User: The target is a transcriptional regulator of the AlpA family, possibly just one domain of it.
Target sequence: MGEEEVPGPLVGAAEIQDMLGVSRSRFRQIILLPRFPKPFQKLIGGSVWLRSDVEAYIRDYRRPKPPADEDEQG
Starting nanobody: QVQLVESGGGLVQTGDSLRLSCAASGRTVSTYIMGWFRQAPGKERELVAAINSDGSRTYYADFAKGRFTISRDNAKNMLYLRMSSLKPEDTAVYYCAAITLGAGGGFSYDNAYWGQGTQVTVSS

A model of the two together, with the target as the first chain:
């Protein structure tokens, strides 16, 4: 399978930030929202989520992100 | 240190059931996410099922849904995988794993403890 490019079924903060296209600061805000899925497991070093729950959240509550090449002006 | 020992594999026929067991020992294994992975010849290791530390949440790969059941008994430090309706494509070495995050919070299977594996072979 082409898993090198695709995260596995369990995802942590870094993977979710990439999926959402947000900064660490914005990620910390998003995970506190009631509509964000509950973790699969809370750990001392961070939480782990089901990838499918995060994908459902994106499908149900997030607007499509603009293409990255339009946003990369700094 | 965590040590994991799988058992229960064998040669079975299409449609059969098997129950895999994993005996865990070491410090505080009851606090880990536990998982079953499998690796067929020439393929990458893939997650079959996972269960959180208190057993309240489970995950199943699509190929396992409806056929496999993960469970754990924290009093005995045991992890189980009941497999039913087995198919030839389920043929693989099955590994028990205790999964955690790295120190920086990154998720990686390199942060897991692994058993030695148990072979399951399903003939047509």
């Amino acid at each position: 399978m082409g898993e090198e490019e695709v995260p596995g079924p369990l995802v942590g903060a870094a993977e979710i930030q990439d999926m959402l296209g947000v900064s660490r600061s914005r990620f910390r805000q998003i995970i506190l929202l009631p509509r964000f899925p509950k973790p699969f497991q809370k750990l001392i070093g961070g939480s782990v989520w089901l990838r499918s729950d995060v994908e459902a959240y994106i499908r149900d509550y997030r607007r499509p992100k603009p293409p990255a090449d339009e946003d990369e002006q700094g | 240190q965590v040590q994991l020992v799988e058992s229960g594999g064998g040669l079975v026929q299409t449609g059969d059931s098997l129950r895999l067991s994993c005996a865990a020992s070491g410090r505080t294994v009851s606090t880990y996410i536990m998982g079953w992975f499998r690796q067929a010849p020439g393929k990458e290791r893939e997650l079959v099922a996972a269960i959180n530390s208190d057993g309240s949440r489970t995950y199943y790969a699509d190929f396992a849904k409806g056929r496999f059941t993960i469970s754990r008994d924290n009093a005995k430090n045991m992890l189980y995988l009941r497999m039913s309706s087995l198919k030839p494509e389920d043929t693989a070495v099955y590994y028990c794993a205790a999964i955690t995050l790295g120190a920086g919070g990154g998720f990686s299977y390199d942060n897991a403890y692994w058993g030695q594996g148990t072979q399951v072979t399903v003939s047509s």
What site does the nanobody cover?

Model: It covers a largely hydrophobic patch formed by target Pro9, Leu10, Phe40, Leu43, Val48 and Leu50. Nearby are target Gln41, a loop at Ile44 and Gly45, and helices bearing Ala13, Ala14, Glu15, Gln17 and Arg24. Numbering is sequential along each chain, with no antibody scheme. All structures and outcomes here are computed, not measured.

User: Which way does affinity move with L101M+G105R+G106S?

Model: Sharply upward, as predicted by the model, making this the running best. In CDR3, Gly105 only grazes target Gly45, whereas Arg105 makes backbone hydrogen bonds with target Ala13 and Ala14, bonds to Gln17 and lies against Arg24 despite their like charges. Met101 trades target Val48 for Gly45 and Gly46, and Ser106 brushes the helix. The new helix contacts plausibly help, though no substitution is isolated.

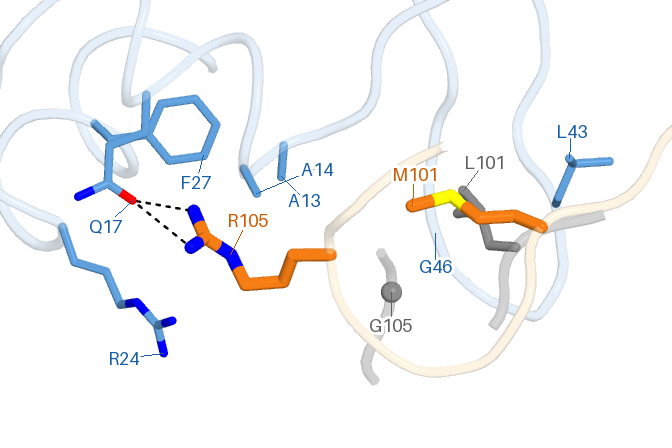
G105R and L101M near target Ala13, Ala14, Gln17, Arg24 and Leu43, with old side chains gray, new ones orange and target residues blue. Here and below, any dashes link polar atoms that lie close in one sampled model; the text counts only contacts that most of the models share.

User: Would S53W+T100N make binding worse or better?

Model: Worse, in the prediction. In CDR2, Trp53 replaces serine's side-chain hydrogen bond to target Gln41 with packing, while binder position 100 stays marginal. Binder Arg105 also loses both backbone bonds to the helix.

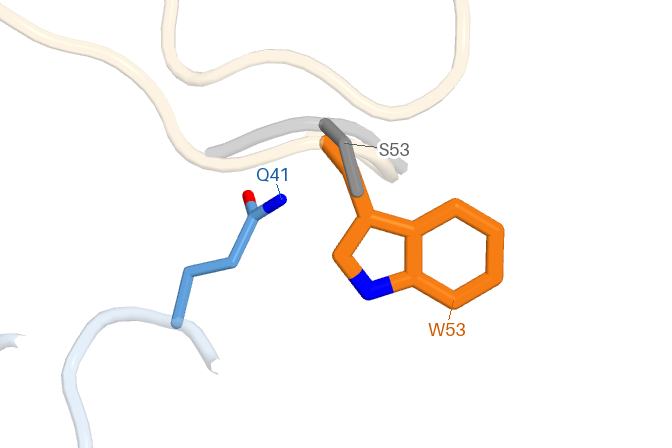
S53W beside target Gln41.

User: Does Y59V+M101Y+S106T reduce affinity?

Model: Yes, predicted affinity decreases. Val59 adds target Leu10 and Phe40, Tyr101 adds target Val48, and Thr106 rests on target Glu15, though binder Ala50 leaves target Phe40. These mostly added contacts do not explain the decline.

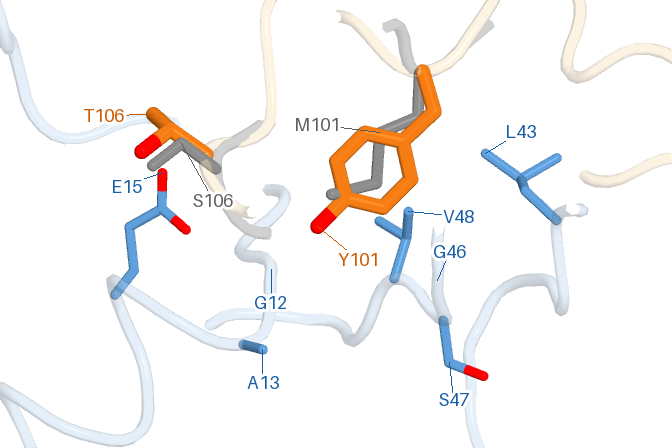
M101Y and S106T near target Glu15, Leu43 and Val48.

User: Describe the change in affinity from S106E+F107L.

Model: Predicted affinity falls. The smaller Leu107 loses target Val11, and binder Arg105 loses helix packing and its bond to target Gln17. Glu106 remains peripheral but may be repelled by target Glu15.

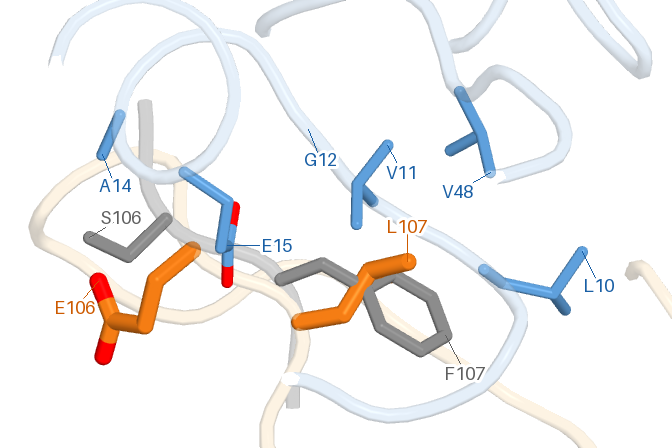
F107L and S106E near target Leu10, Val11, Glu15 and Val48.

User: Where does affinity go with R105G+S106G+N111D?

Model: Steeply downward, the model predicts. Restoring both glycines removes their positions' helix contacts, and binder position 111 has no stable contact either way. Met101 remains, so it seems insufficient to sustain the earlier gain.

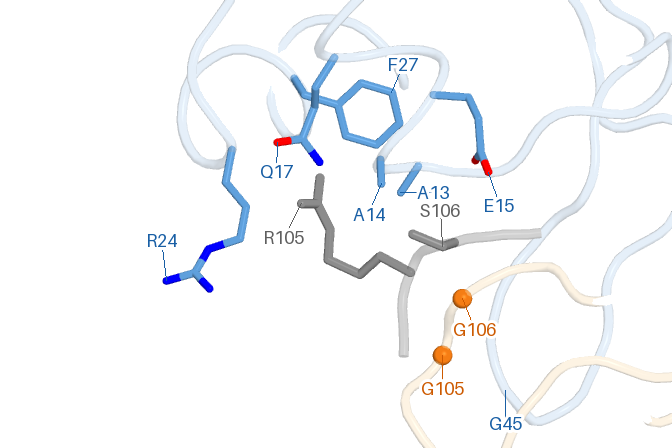
R105G and S106G near target Ala13, Ala14, Gln17 and Arg24.

User: Hypothetically, is S53E+T58E+Y59N worse or better?

Model: Far worse, by prediction. The mutant cannot be placed reliably, so its contacts are unknown. It removes the serine bonded to target Gln41 and the ring covering target Pro9 and Leu50, while adding two negative charges.

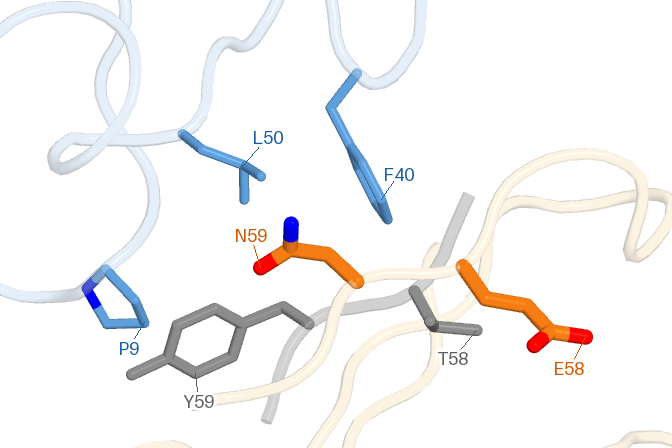
Y59N and T58E with target Pro9, Phe40 and Leu50.

User: Does N52D+S106I weaken binding?

Model: Yes, modelled affinity drops greatly. Asp52 loses the hydrogen bond to the backbone of target Phe40, probably because aspartate lacks asparagine's donor group. Ile106 gains packing against target Glu15, but binder Arg105 loses both backbone bonds.

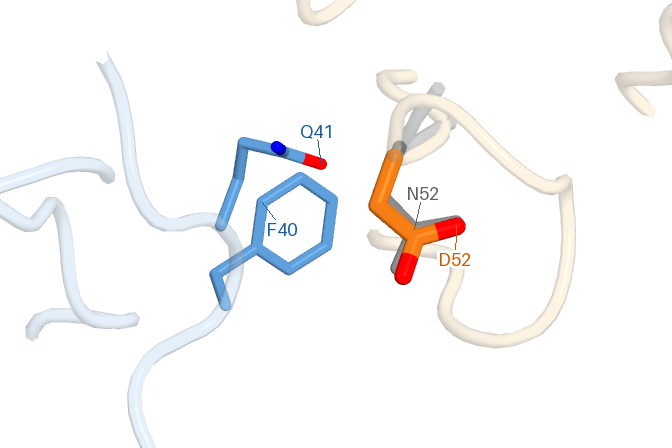
N52D beside target Phe40 and Gln41.

User: How does affinity change with I33V+F107I?

Model: Predicted affinity falls. In CDR1, Val33 no longer reaches target Val48; in CDR3, Ile107 loses target Leu10. Both smaller side chains presumably cover the hydrophobic patch less fully.

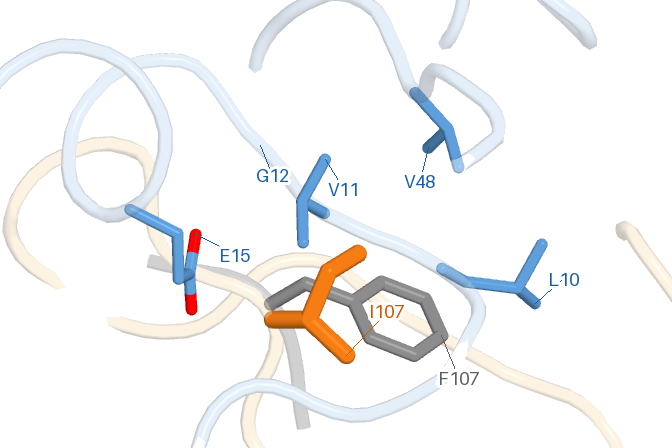
F107I near target Leu10, Val11 and Val48.

User: Which direction does Y59E+T100I take affinity?

Model: Far downward in the model, with no dependable pose. Binder Thr100 only skims target Leu43, whereas binder Tyr59 covers target Pro9 and Leu50. Putting a charge on that nonpolar surface is a plausible but unisolated cause.

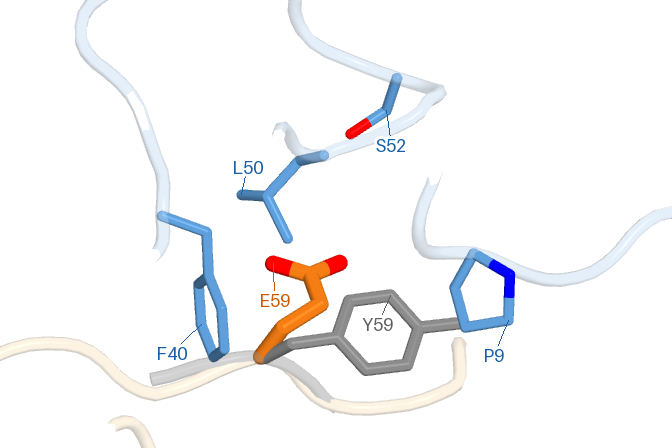
Y59E with target Pro9, Phe40 and Leu50.

User: Would N52D+Y59W+F107M bind worse or better?

Model: Worse, as computed. Trp59 and Met107 keep their predecessors' partners, but Asp52 again lacks the bond to target Phe40. Other contacts shift both ways, so that bond is only a candidate explanation.

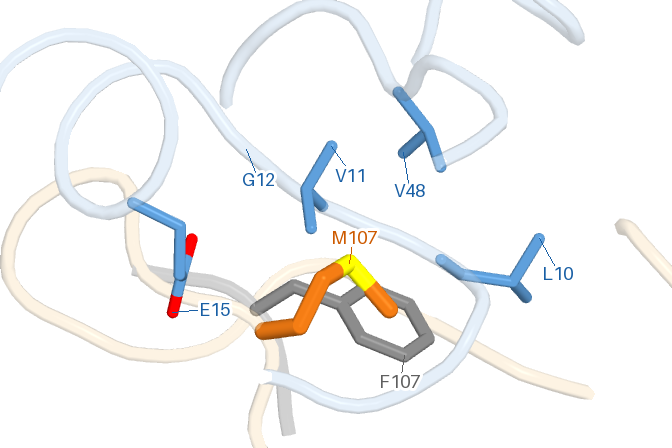
F107M near target Leu10, Val11 and Val48.

User: Does A50F+S53V lower affinity?

Model: Yes, it is expected to decrease. Phe50 reaches beyond target Phe40 to Pro9 and Leu10, while Val53 gives up the side-chain bond to target Gln41. Extra hydrophobic contact apparently guarantees nothing.

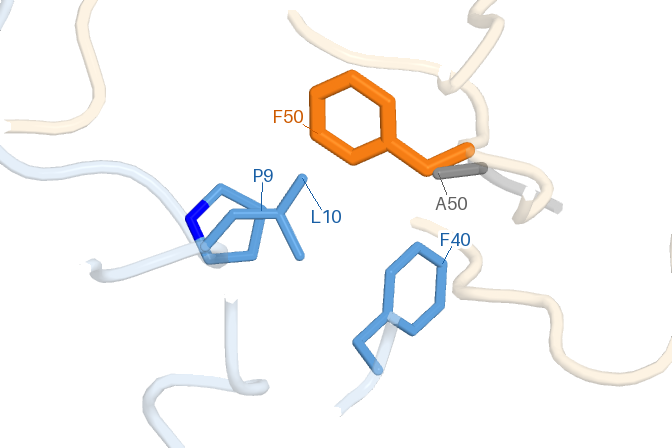
A50F near target Pro9, Leu10 and Phe40.

User: Describe the effect of R105W+F107H.

Model: Predicted affinity falls steeply, and the pose shifts. Trp105 leaves the helix for target Leu10 and Val11, previously covered by binder Phe107, while the more polar His107 merely grazes target Glu5. Two anchors seem to be disrupted together.

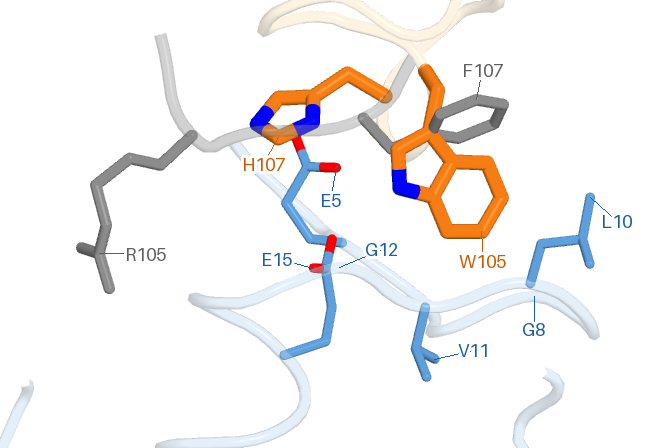
R105W and F107H near target Glu5, Leu10 and Val11, with the old binder overlaid on the new pose.

User: Which way does affinity move with S53K+G102I?

Model: Upward in the prediction, and this mutant becomes the running best. Lys53 keeps the backbone bond to target Gln41 and swaps serine's side-chain bond for packing. Ile102, like the glycine, only brushes target Gly45. Binder Thr31, Ile33 and Ala103 gain contacts with target Gln41, Leu43 and Gly45 respectively, while binder Met101 loses target Leu43 and binder Arg105 loses target Ala13. Tryptophan and valine at binder position 53 make similar contacts in losing mutants, so the cause is unclear.

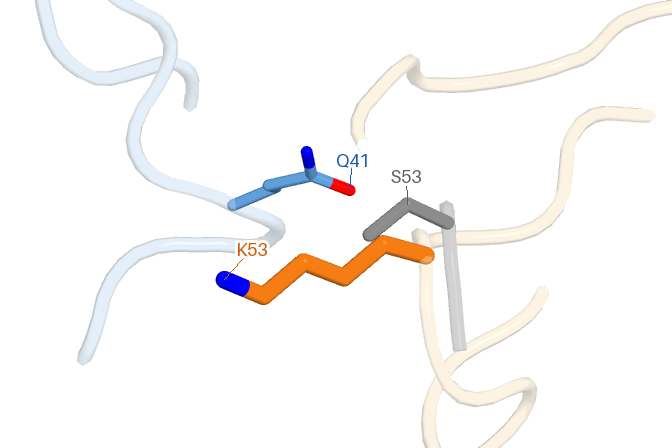
S53K beside target Gln41.

User: Would K53S+M101L+A103P make binding worse or better?

Model: Worse, the model suggests. Leu101 and Pro103 keep the same loop partners. Ser53 regains its side-chain bond to target Gln41, but binder Thr31 loses its backbone bond there, an exchange that explains little.

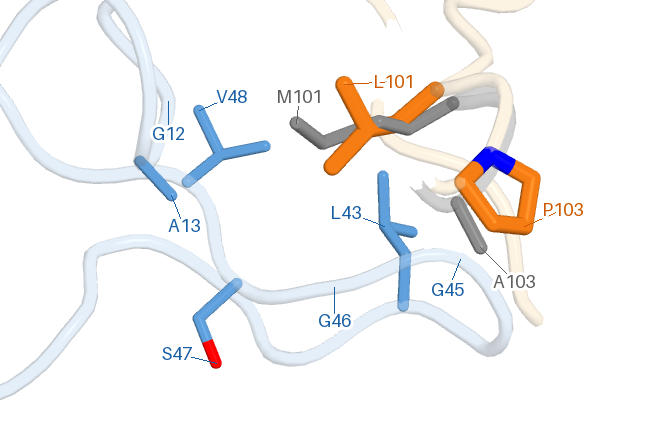
M101L and A103P near target Leu43, Gly45 and Gly46.

User: Does T31I+I33V+T100S reduce affinity?

Model: Yes, computed affinity decreases. Ile31 keeps the backbone bond to target Gln41 and Ser100 stays marginal, but Val33 loses target Leu43 and Val48. This again suggests that isoleucine's extra carbon is useful.

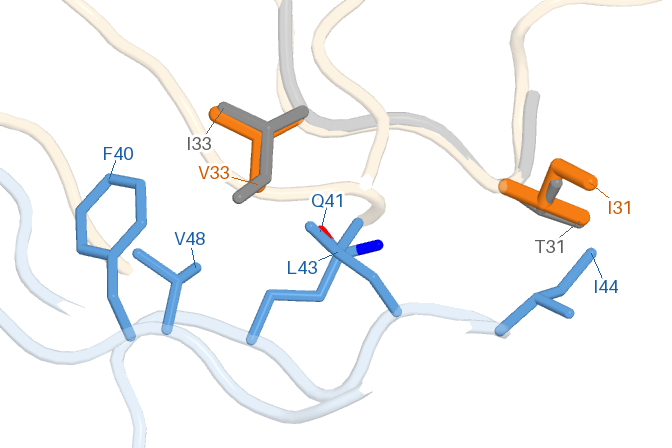
I33V and T31I near target Phe40, Gln41, Leu43 and Val48.

User: What change follows from K53S+M101L+S106G?

Model: Predicted affinity falls sharply. Ser53 again bonds to target Gln41 as binder Thr31 lets go. Leu101 moves from the target's loop glycines to its Leu43 and Val48, and Gly106 gains a backbone bond to target Glu15. Glycine may loosen CDR3, but the contacts do not account for so large a drop.

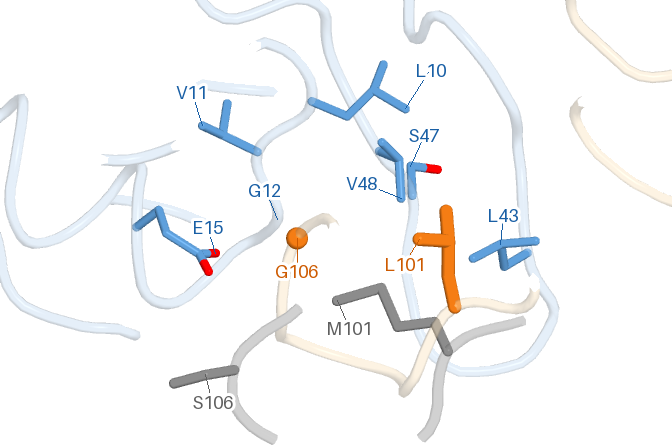
M101L and S106G near target Glu15, Leu43 and Val48.

User: In which direction does T100G+G104H move affinity?

Model: Upward, by prediction, giving a new running best. Where Thr100 only skims target Leu43, Gly100 forms a backbone-to-backbone hydrogen bond with target Ile44, as does binder Ile102. Binder Met101 shifts from the loop glycines onto target Ile44, and His104 just brushes target Ala14. Glycine's flexibility may permit this pairing, though neither substitution is tested alone.

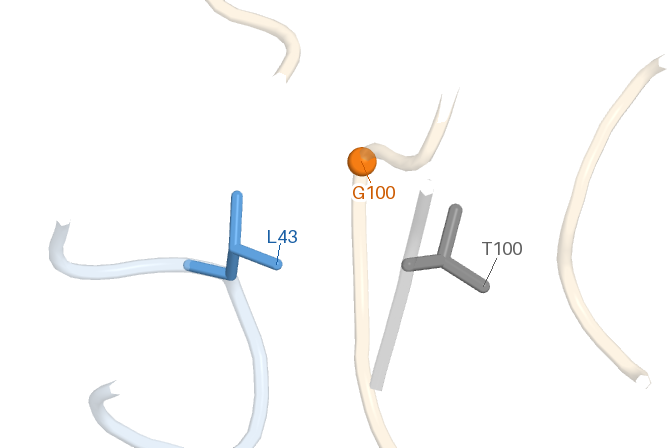
T100G beside target Leu43.

User: Hypothetically, is R57N+R105I worse or better?

Model: Worse, as modelled. Asn57 exchanges a salt bridge with target Asp53 for a bond to the backbone of target Phe40. Ile105 keeps the backbone bonds that the running best makes with target Ala13 and Ala14, but loses target Gln17, Arg24 and the Ala13 packing. Binder Gly100 also loses its bond to target Ile44. Either arginine could matter.

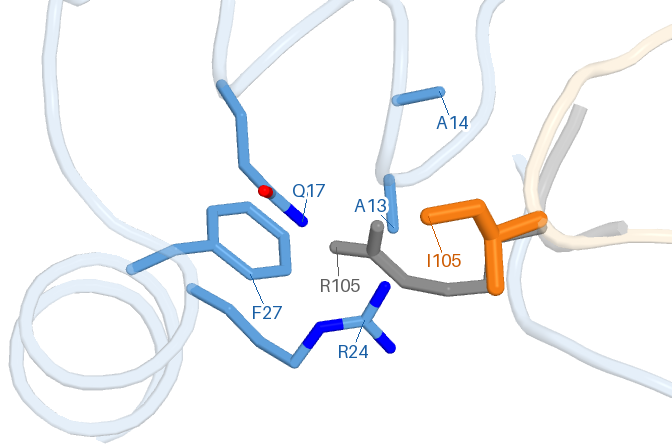
R105I near target Ala13, Ala14, Gln17 and Arg24.

User: Which design is best overall?

Model: The one combining L101M+G105R+G106S, S53K+G102I and T100G+G104H. It is predicted to bind far better than the start, with a confidently modelled interface.
Final sequence: QVQLVESGGGLVQTGDSLRLSCAASGRTVSTYIMGWFRQAPGKERELVAAINKDGSRTYYADFAKGRFTISRDNAKNMLYLRMSSLKPEDTAVYYCAAIGMIAHRSFSYDNAYWGQGTQVTVSS

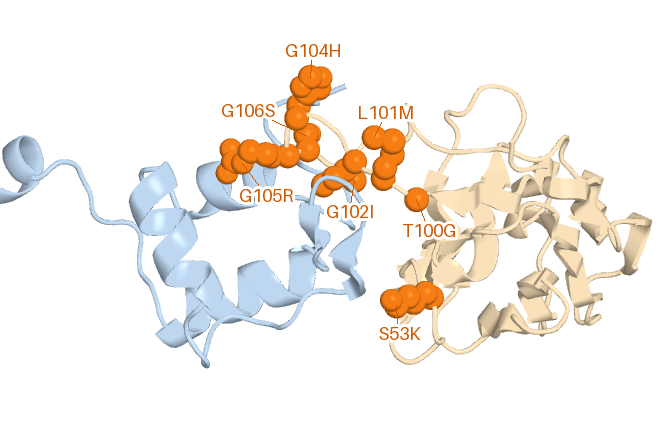
The final complex, with the target pale blue, the binder pale orange and side chains that differ from the start as orange spheres.

User: What does this target want from a binder?

Model: The predictions favor hydrophobic coverage surrounded by hydrogen bonds, though grouped substitutions leave individual roles inferred. Binder Ile33 spans target Phe40, Leu43 and Val48. Aromatic binder Tyr59 covers target Pro9 and Leu50, and binder Phe107 covers target Leu10, Val11 and Val48.

Around that core, they favor a donor at binder Asn52 for the target's Phe40 backbone, binder Lys53 against target Gln41, and a positive binder Arg57 for target Asp53. In CDR3, the long, polar Arg105 and small Ser106 engage the target's helix, the serine bonding to Glu15. Binder Gly100 and Ile102 pair with the backbone of target Ile44, with binder Met101 packed alongside.

They disfavor mutants that shrink binder positions 33 or 107, put aspartate at 52, put asparagine or glutamate at 59, or replace Arg105. Added contacts alone do not reliably raise predicted affinity.